# Antibody mutations against a Bacillales DUF2087 protein

A helical arginine stood out in the site on the target, a DUF2087 domain-containing protein from Bacillales. Both chains of the starting antibody Fv met there, packing against it and pairing its charge with an aspartate. All structures and binding outcomes here were predictions, with no affinity measurements behind them.

Target sequence: MTQPKTDFQQDANRNFEQDPDTRLRDSVIRRFFDREGRLKNIPAQLKKKLIVLEYLVEQLEMERTYPESEINAFIRLVHDDYATIRREFIVQGFMSRSDEVYKRNPLSAARRWEDLS

Starting Fv: VH: QVQLQQSGPRLVRPSQTLSLTCAISGDSISSSSYHWSWIRQSPSRGLEWLGRTLKLDVWYNDYAVSVKSRITVNPDTSRNQFTLQLNSVTPEDTALYYCARERQSSRSYGTTYFDYWGQGTLVTVSS VL: QSALTQPASVSGSPGQSITISCTGTSSILVIKIAVNWYQQHPDKAPKVLLYENSKRHSGVSSRFSGSKSGNTASLTISGLQAEDQADYHCSSDALPFVYVFGGGTKLTVL

Here is the predicted structure of the unmutated complex.
Amino acid sequence: MTQPKTDFQQDANRNFEQDPDTRLRDSVIRRFFDREGRLKNIPAQLKKKLIVLEYLVEQLEMERTYPESEINAFIRLVHDDYATIRREFIVQGFMSRSDEVYKRNPLSAARRWEDLS
Amino acid sequence: QVQLQQSGPRLVRPSQTLSLTCAISGDSISSSSYHWSWIRQSPSRGLEWLGRTLKLDVWYNDYAVSVKSRITVNPDTSRNQFTLQLNSVTPEDTALYYCARERQSSRSYGTTYFDYWGQGTLVTVSS
Amino acid sequence: QSALTQPASVSGSPGQSITISCTGTSSILVIKIAVNWYQQHPDKAPKVLLYENSKRHSGVSSRFSGSKSGNTASLTISGLQAEDQADYHCSSDALPFVYVFGGGTKLTVL
């Protein structure tokens, strides 16, 4: 689960250097995004795909609802195949939708890449 | 405890390469917890982030769009330092140059800031 | 990502509160912004005051506070003192792999 940013304030002096999951996550993002911030390809491997989806969904506010057109516009900033990414947000549990209105789920409710081997 | 000590020439002629070095003490350049950046400051442009180097599985570099065709940032692990090279300089590159350590404050994306800075090197580009 | 806009200057008298704004472009209405704030005295390197919009870095006085509403972050300095006269810079870790600074704000203490 990705915690809200404020959860780390009490531990600002923590050393994150020894977190292999964070290193893997950052490495995947650097490999799949270009210098202009566009997603080159949707990863075929599930673990890498979940990392990319988490990165994208974390750009959105938790307590806000989004019409489908706003989600499409957001995804178009980074990738042309917005319909696939939008569907993956639902399928993998990152977002819920009702009547073409989308809302983020807590990351604990999404499929977690950390749990895959 | 962490210190960033800058060195390099203060005068560079147009069309030449600006080169600066930042030596790190009290920390390792290979630490995956931190990124190592160059930032410059001029009266007309204010503070301007130029680029960074960092170690994860391999070394990565990120460069600002405005300079990406001319900039290189290189780590030197044996000397625990990193360098800035900026090619084909013009008088518009005259600025006070800083190196800085970039720290991530949480696991969320977009939470980095600069907690240690070098002393600054004023580089003048002029004939 | 988006440029950050700050007022060029602000002023206040000792004991007053002042606020410095930092606004991202609105070209991406759905994206949240996390802003850092730096103080810079003449001939010195910048030093971080706040990160993640409102969290104070170690040793920073509680007279410095921050907030964010929409695409605008604000730094508030209460109980203004002479030593607060400095330049103030906002910044953001722009997506992806890019870092940006605002244009800076000169604070004058009258």

The prefixes H: and L: mark the binder's heavy and light chains, and unprefixed residues belong to the target. Numbering is sequential along each chain.

That arginine, Arg30, lay against H:Leu54, H:Tyr60 and L:Phe97 and formed a salt bridge with H:Asp62. Each variant was compared with the reference, meaning the best design so far, beginning with this Fv.

## H:Asn31, H:Thr107, H:Asp111 and L:Gln97

Asparagine in place of H:Ser31, threonine in place of H:Arg107, aspartate in place of H:Thr111 and glutamine in place of L:Phe97 were together predicted to be damaging. In CDR-H3, H:Thr107 kept a backbone hydrogen bond to Arg25 but lost the arginine's salt bridge with Asp19 and hydrogen bond to Thr22. In CDR-L3, L:Gln97 traded aromatic packing on Arg30 and Phe33 for a hydrogen bond to the Phe33 backbone. Either loss could have mattered. H:Asn31 only grazed Asn15, and H:Asp111 made no lasting contact.

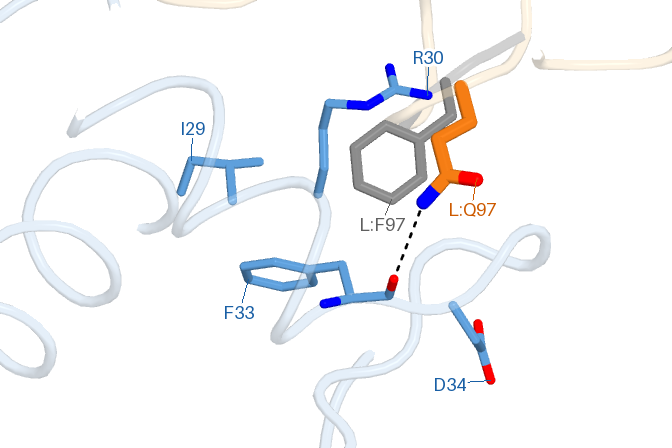
Glutamine (orange) in place of L:Phe97 (gray), with target residues Ile29, Arg30, Phe33 and Asp34 in blue. Only one of the repeated predictions is pictured each time, with dashes for its possible hydrogen bonds; the discussion ignores those that don't recur across predictions.

## H:Tyr107 and L:Gln32

With tyrosine in place of H:Arg107 and glutamine in place of L:Lys32, predicted binding was weaker. In CDR-L1, the lysine had shared a backbone hydrogen bond with Gln59 and rested against Glu61, near the like charge of Arg104. The variant could not be placed reliably on the target, so its contacts offered no explanation.

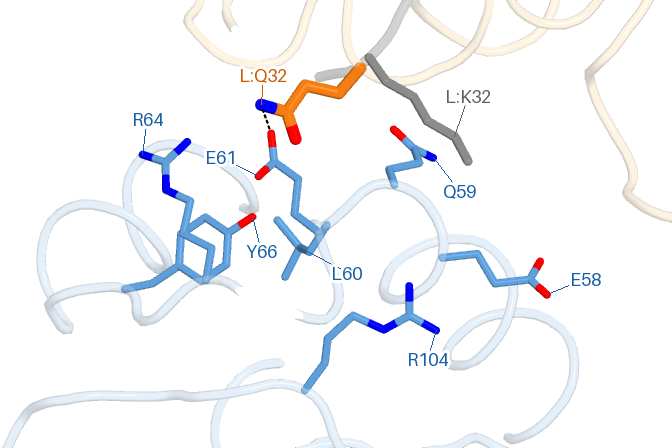
Glutamine in place of L:Lys32, with Glu58, Gln59, Glu61 and Arg104.

## H:Gly33, H:Lys104, H:Tyr108 and L:Pro57

A variant with glycine in place of H:Ser33, lysine in place of H:Gln104, tyrosine in place of H:Ser108 and proline in place of L:His57 was expected to be a stronger binder, and it became the reference.

The pose shifted, and CDR-H3 engaged more fully. Where the glutamine had only brushed the target, the long H:Lys104 side chain lay against Phe16, Glu17 and Thr22, with a backbone hydrogen bond to Glu17. H:Tyr108 reached Asp7, Glu58 and Leu107, whereas the small serine had made no stable contact. H:Gly33 gave up a hydrogen bond to Glu17, and L:Pro57 stayed off the interface. Elsewhere, H:Ser31, H:Ser32 and H:Tyr34 in CDR-H1 gained contacts with Gln18, Asn15 and Glu17, respectively. The added packing plausibly helped, although no single mutation could be credited.

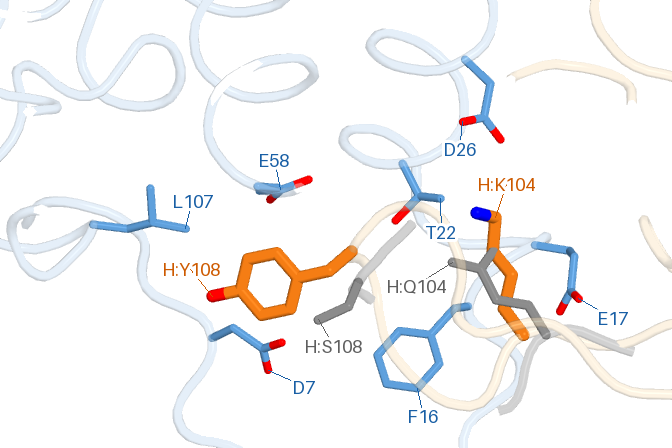
Lysine in place of H:Gln104 and tyrosine in place of H:Ser108, with Asp7, Phe16, Glu17, Thr22, Glu58 and Leu107.

## H:Ile105, H:Gly107, L:Val31 and L:Lys51

Combining isoleucine in place of H:Ser105, glycine in place of H:Arg107, valine in place of L:Ile31 and lysine in place of L:Tyr51 was computed to be highly unfavorable. In the new reference, H:Arg107 had packed against Phe16 and paired with Glu114, while the other three residues touched the target only lightly. None of the replacements held a contact, the pose moved, and the recent CDR-H1 gains disappeared. Removing the arginine side chain was the likeliest cause.

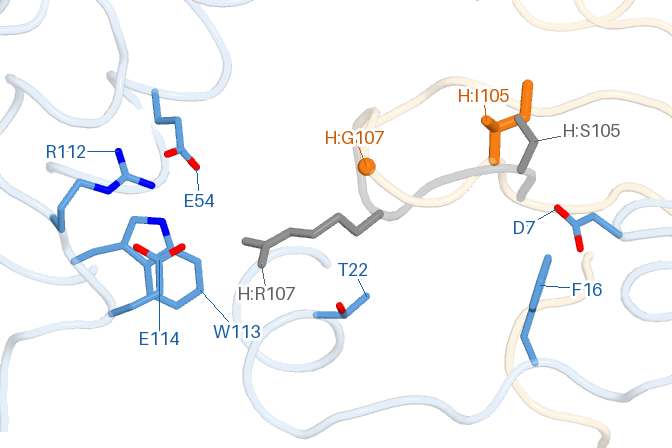
Glycine in place of H:Arg107 and isoleucine in place of H:Ser105, with Phe16, Arg112 and Glu114.

## H:Val104 and H:Lys106

Predicted binding was far weaker with valine in place of H:Lys104 and lysine in place of H:Ser106. The short, branched valine merely grazed Phe16 and lost Glu17 and Thr22. H:Lys106 exchanged the serine's faint contact with Phe16 for faint ones with Asp19, Thr22 and Arg25. The binder shifted and shed the same CDR-H1 contacts, suggesting that a nearby lysine could not stand in for H:Lys104.

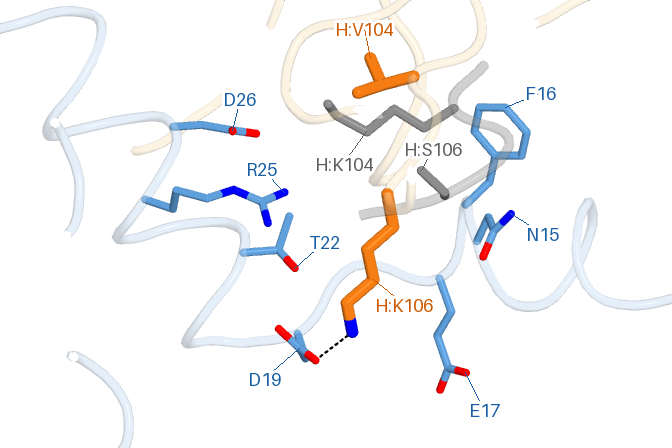
Valine in place of H:Lys104 and lysine in place of H:Ser106, with Phe16, Glu17, Asp19, Thr22 and Arg25.

## H:Tyr107

On its own, tyrosine in place of H:Arg107 was predicted to be damaging. The tyrosine packed against Lys5, Asp21 and Thr22 and made a backbone hydrogen bond to Arg25. However, the Glu114 salt bridge became a hydrogen bond, and the Phe16 packing and the recent CDR-H1 gains were lost. This position seemed to need arginine's charge and reach more than bulk.

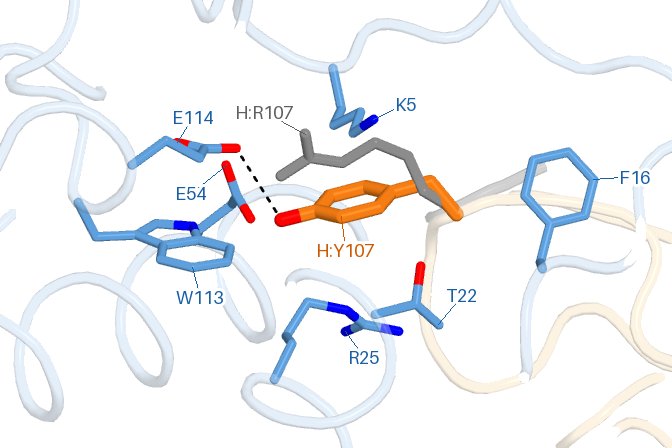
Tyrosine in place of H:Arg107, with Lys5, Phe16, Thr22, Arg25 and Glu114.

## L:Asn28 and L:Ser29

Asparagine in place of L:Ile28 and serine in place of L:Leu29 were jointly computed to be favorable, and both were carried forward. Neither hydrophobic CDR-L1 residue had touched the target consistently. L:Ser29 now made a backbone hydrogen bond to Arg64, L:Asn28 brushed Leu77, and H:Tyr109 gained packing against Glu58 and Gln59. The polar pair may have let the loop settle closer to the target.

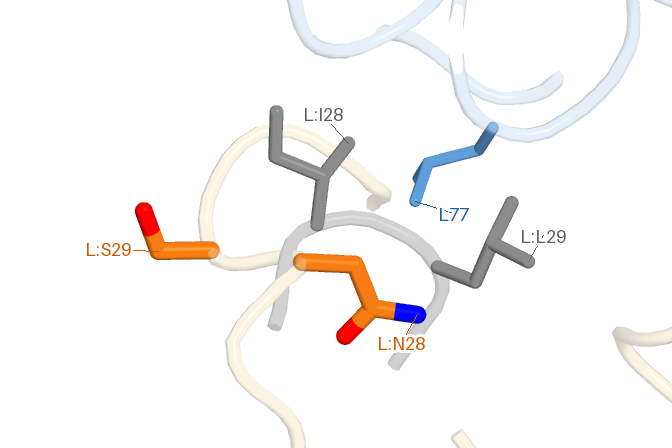
Serine in place of L:Leu29 and asparagine in place of L:Ile28 near Leu77, with the old binder overlaid on the new pose.

## H:Ile56

Isoleucine in place of H:Leu56 was predicted to be tolerated, with no clear gain, so the reference kept leucine. This CDR-H2 residue had packed against Glu17 and Asp26, with a backbone hydrogen bond to Arg23. Isoleucine instead lay against Arg23, Asp26 and Ser27, while H:Tyr109 lost its new packing. The equally sized side chain apparently made an even trade.

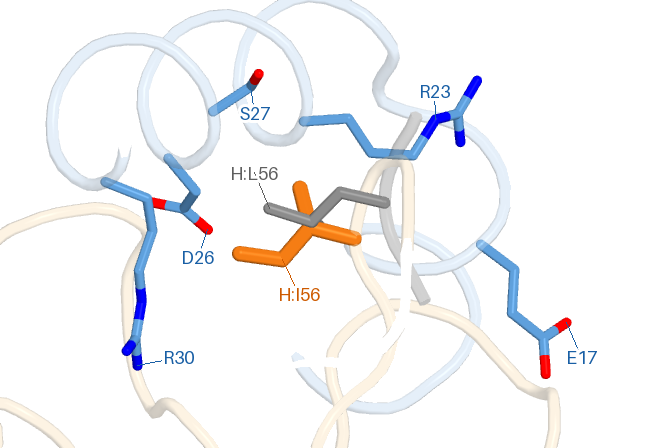
Isoleucine in place of H:Leu56, with Glu17, Arg23, Asp26 and Ser27.

## H:Thr34, H:Pro104, H:Glu108 and L:Leu51

With threonine in place of H:Tyr34, proline in place of H:Lys104, glutamate in place of H:Tyr108 and leucine in place of L:Tyr51, the variant was expected to be a much weaker binder. In this reference, the lysine had added an Asp26 salt bridge and a backbone hydrogen bond with Phe16 to its packing. Proline, lacking both charge and an amide hydrogen, only skimmed Thr22. H:Thr34 lost Asn15, and L:Leu51 lost a slight contact with Ala12. As the pose changed, H:Glu108 left Glu58 and Leu107 for Met62 and Arg104, perhaps repelled by Glu58. These effects could not be separated.

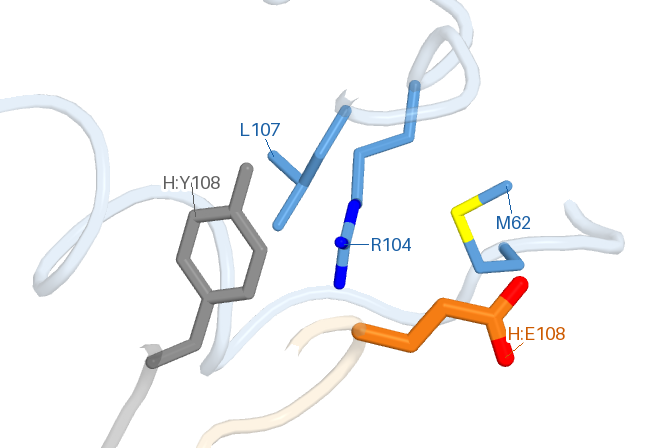
Glutamate in place of H:Tyr108 near Met62, Arg104 and Leu107, with the old binder overlaid on the new pose.

## H:Asn107 and L:Val31

Asparagine in place of H:Arg107 together with valine in place of L:Ile31 was predicted to be severely damaging. Valine preserved the packing against Phe74, but asparagine kept none of the arginine's contacts with Thr22, Arg25 and Glu114. The pose shifted, breaking hydrogen bonds to Arg14, Asn15 and Arg23. The contacts again pointed to the missing arginine.

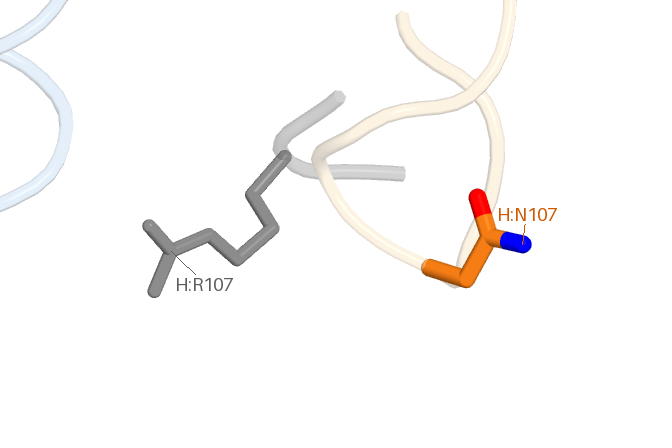
Asparagine in place of H:Arg107, with the old binder overlaid on the new pose and no target residue near enough to draw.

## L:Gly96

Glycine in place of L:Pro96 was predicted to be advantageous and joined the reference. The CDR-L3 proline had packed against Gly37, whereas glycine lightly touched the target loop from Asp34 to Gly37. L:Lys32 gained packing against Leu60, although H:Lys104 and L:Glu52 came near the like charges of Arg25 and Asp11. The local contacts did not clearly explain the gain, which may have reflected a more flexible backbone.

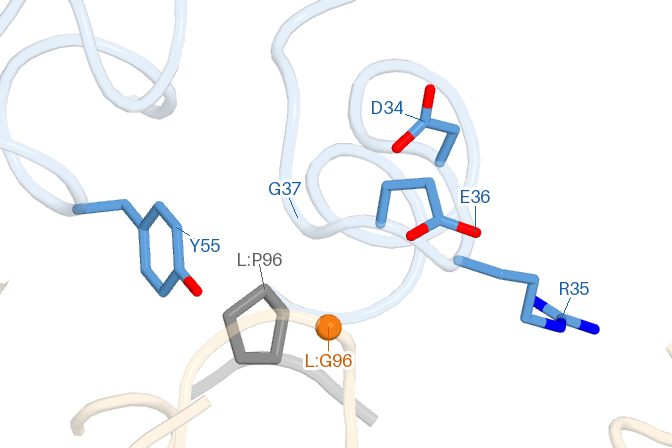
Glycine in place of L:Pro96, with Asp34, Arg35, Glu36, Gly37 and Tyr55.

## H:Lys60, H:Met105, H:Trp107 and L:Asp51

Lysine in place of H:Tyr60, methionine in place of H:Ser105, tryptophan in place of H:Arg107 and aspartate in place of L:Tyr51 made predicted binding far weaker. No dependable pose emerged. H:Ser105 and L:Tyr51 had been marginal contacts, so likelier causes were losing the Glu114 salt bridge and putting a positive charge where H:Tyr60 had rested against Arg30.

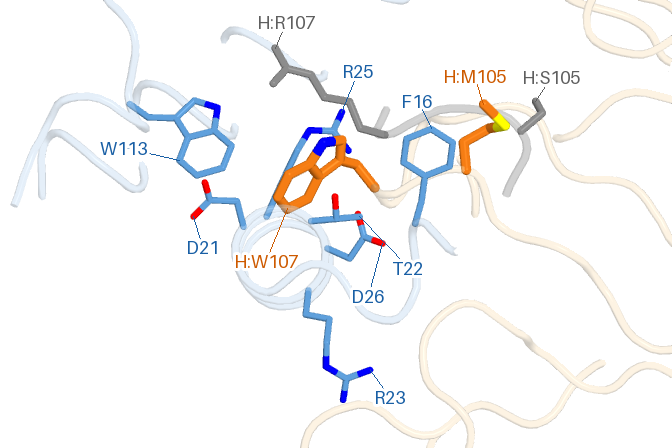
Tryptophan in place of H:Arg107 and methionine in place of H:Ser105, overlaid on the earlier pose near Phe16, Thr22 and Arg25.

## H:Arg56 and L:Ser97

The pairing of arginine in place of H:Leu56 with serine in place of L:Phe97 was computed to be strongly unfavorable. This complex also could not be modelled with confidence. Serine removed the ring that had covered Ile29, Arg30 and Phe33, and arginine may have been repelled by the leucine's former partner Arg23, but neither explanation could be confirmed.

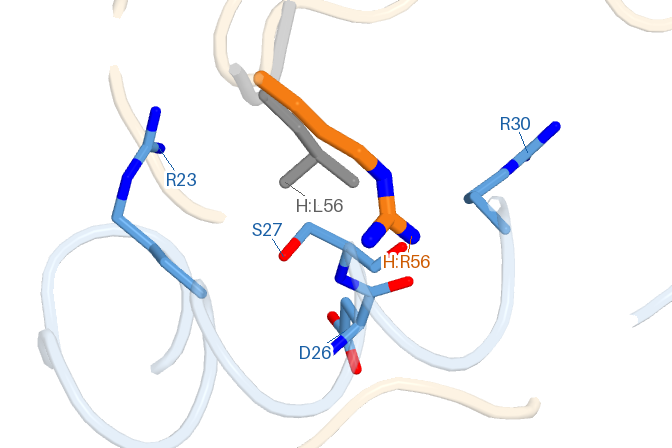
Arginine in place of H:Leu56, overlaid on the earlier pose near Arg23, Asp26, Ser27 and Arg30.

## H:Thr32 and H:Pro110

A weaker binder was expected from threonine in place of H:Ser32 and proline in place of H:Gly110. Threonine exchanged a backbone hydrogen bond to Gln18 for packing against Arg23, and proline reached Tyr55 where glycine had made no lasting contact. Meanwhile, H:Ser31 and H:Arg103 lost hydrogen bonds to Gln18 and Arg14, and H:Lys104 stopped packing against Glu17. These losses probably outweighed the new contacts.

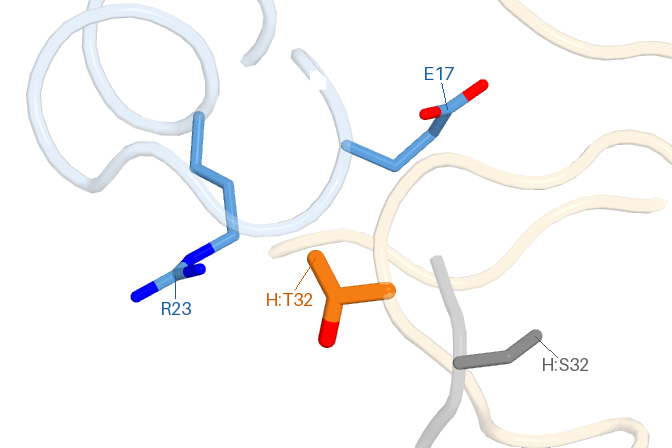
Threonine in place of H:Ser32 near Glu17 and Arg23, with the old binder overlaid on the new pose.

## The resulting Fv

The best design overall carried H:Gly33, H:Lys104, H:Tyr108, L:Asn28, L:Ser29, L:Pro57 and L:Gly96. Its predicted binding was far stronger than that of the starting Fv, and its interface was modelled with confidence.

Final Fv: VH: QVQLQQSGPRLVRPSQTLSLTCAISGDSISSSGYHWSWIRQSPSRGLEWLGRTLKLDVWYNDYAVSVKSRITVNPDTSRNQFTLQLNSVTPEDTALYYCARERKSSRYYGTTYFDYWGQGTLVTVSS VL: QSALTQPASVSGSPGQSITISCTGTSSNSVIKIAVNWYQQHPDKAPKVLLYENSKRPSGVSSRFSGSKSGNTASLTISGLQAEDQADYHCSSDALGFVYVFGGGTKLTVL

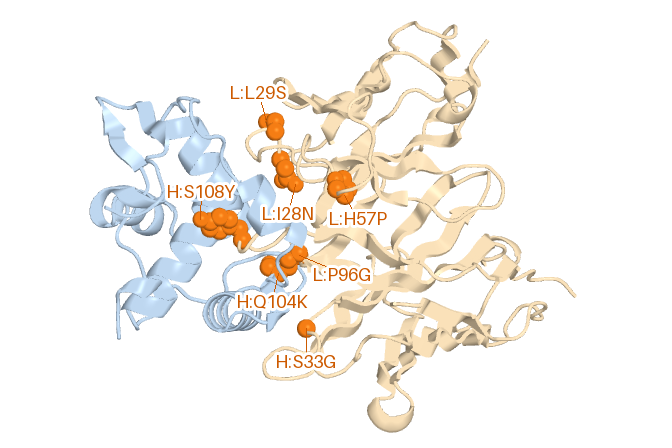
The whole final complex, with the target pale blue, the binder pale orange and side chains that differ from the start as orange spheres.

## What the predictions favored

The predictions favored long, positive side chains at two CDR-H3 positions: H:Lys104, lying along Phe16, Glu17 and Thr22 and pairing with Asp26, and H:Arg107, pairing with Glu114. Only the arginine was tested alone. Beside them, aromatic H:Tyr108 covered Glu58 and Leu107, and H:Tyr109 covered Asp26, Ile29 and Tyr55.

Around Arg30, the favored design kept the rings of H:Tyr60 and L:Phe97 and the negative charge of H:Asp62. Nearby, H:Leu56 tolerated a similar aliphatic side chain. The light chain fared best with polar L:Asn28 and L:Ser29 together and flexible L:Gly96, while hydrophobic L:Val30 and L:Ile31 rested against Phe74.

The predictions argued against replacing H:Arg107 and, less directly, against shortening H:Lys104 or removing the rings around Arg30. They also disfavored variants that loosened the heavy chain's hold on the stretch from Arg14 to Gln18, even when new packing appeared elsewhere.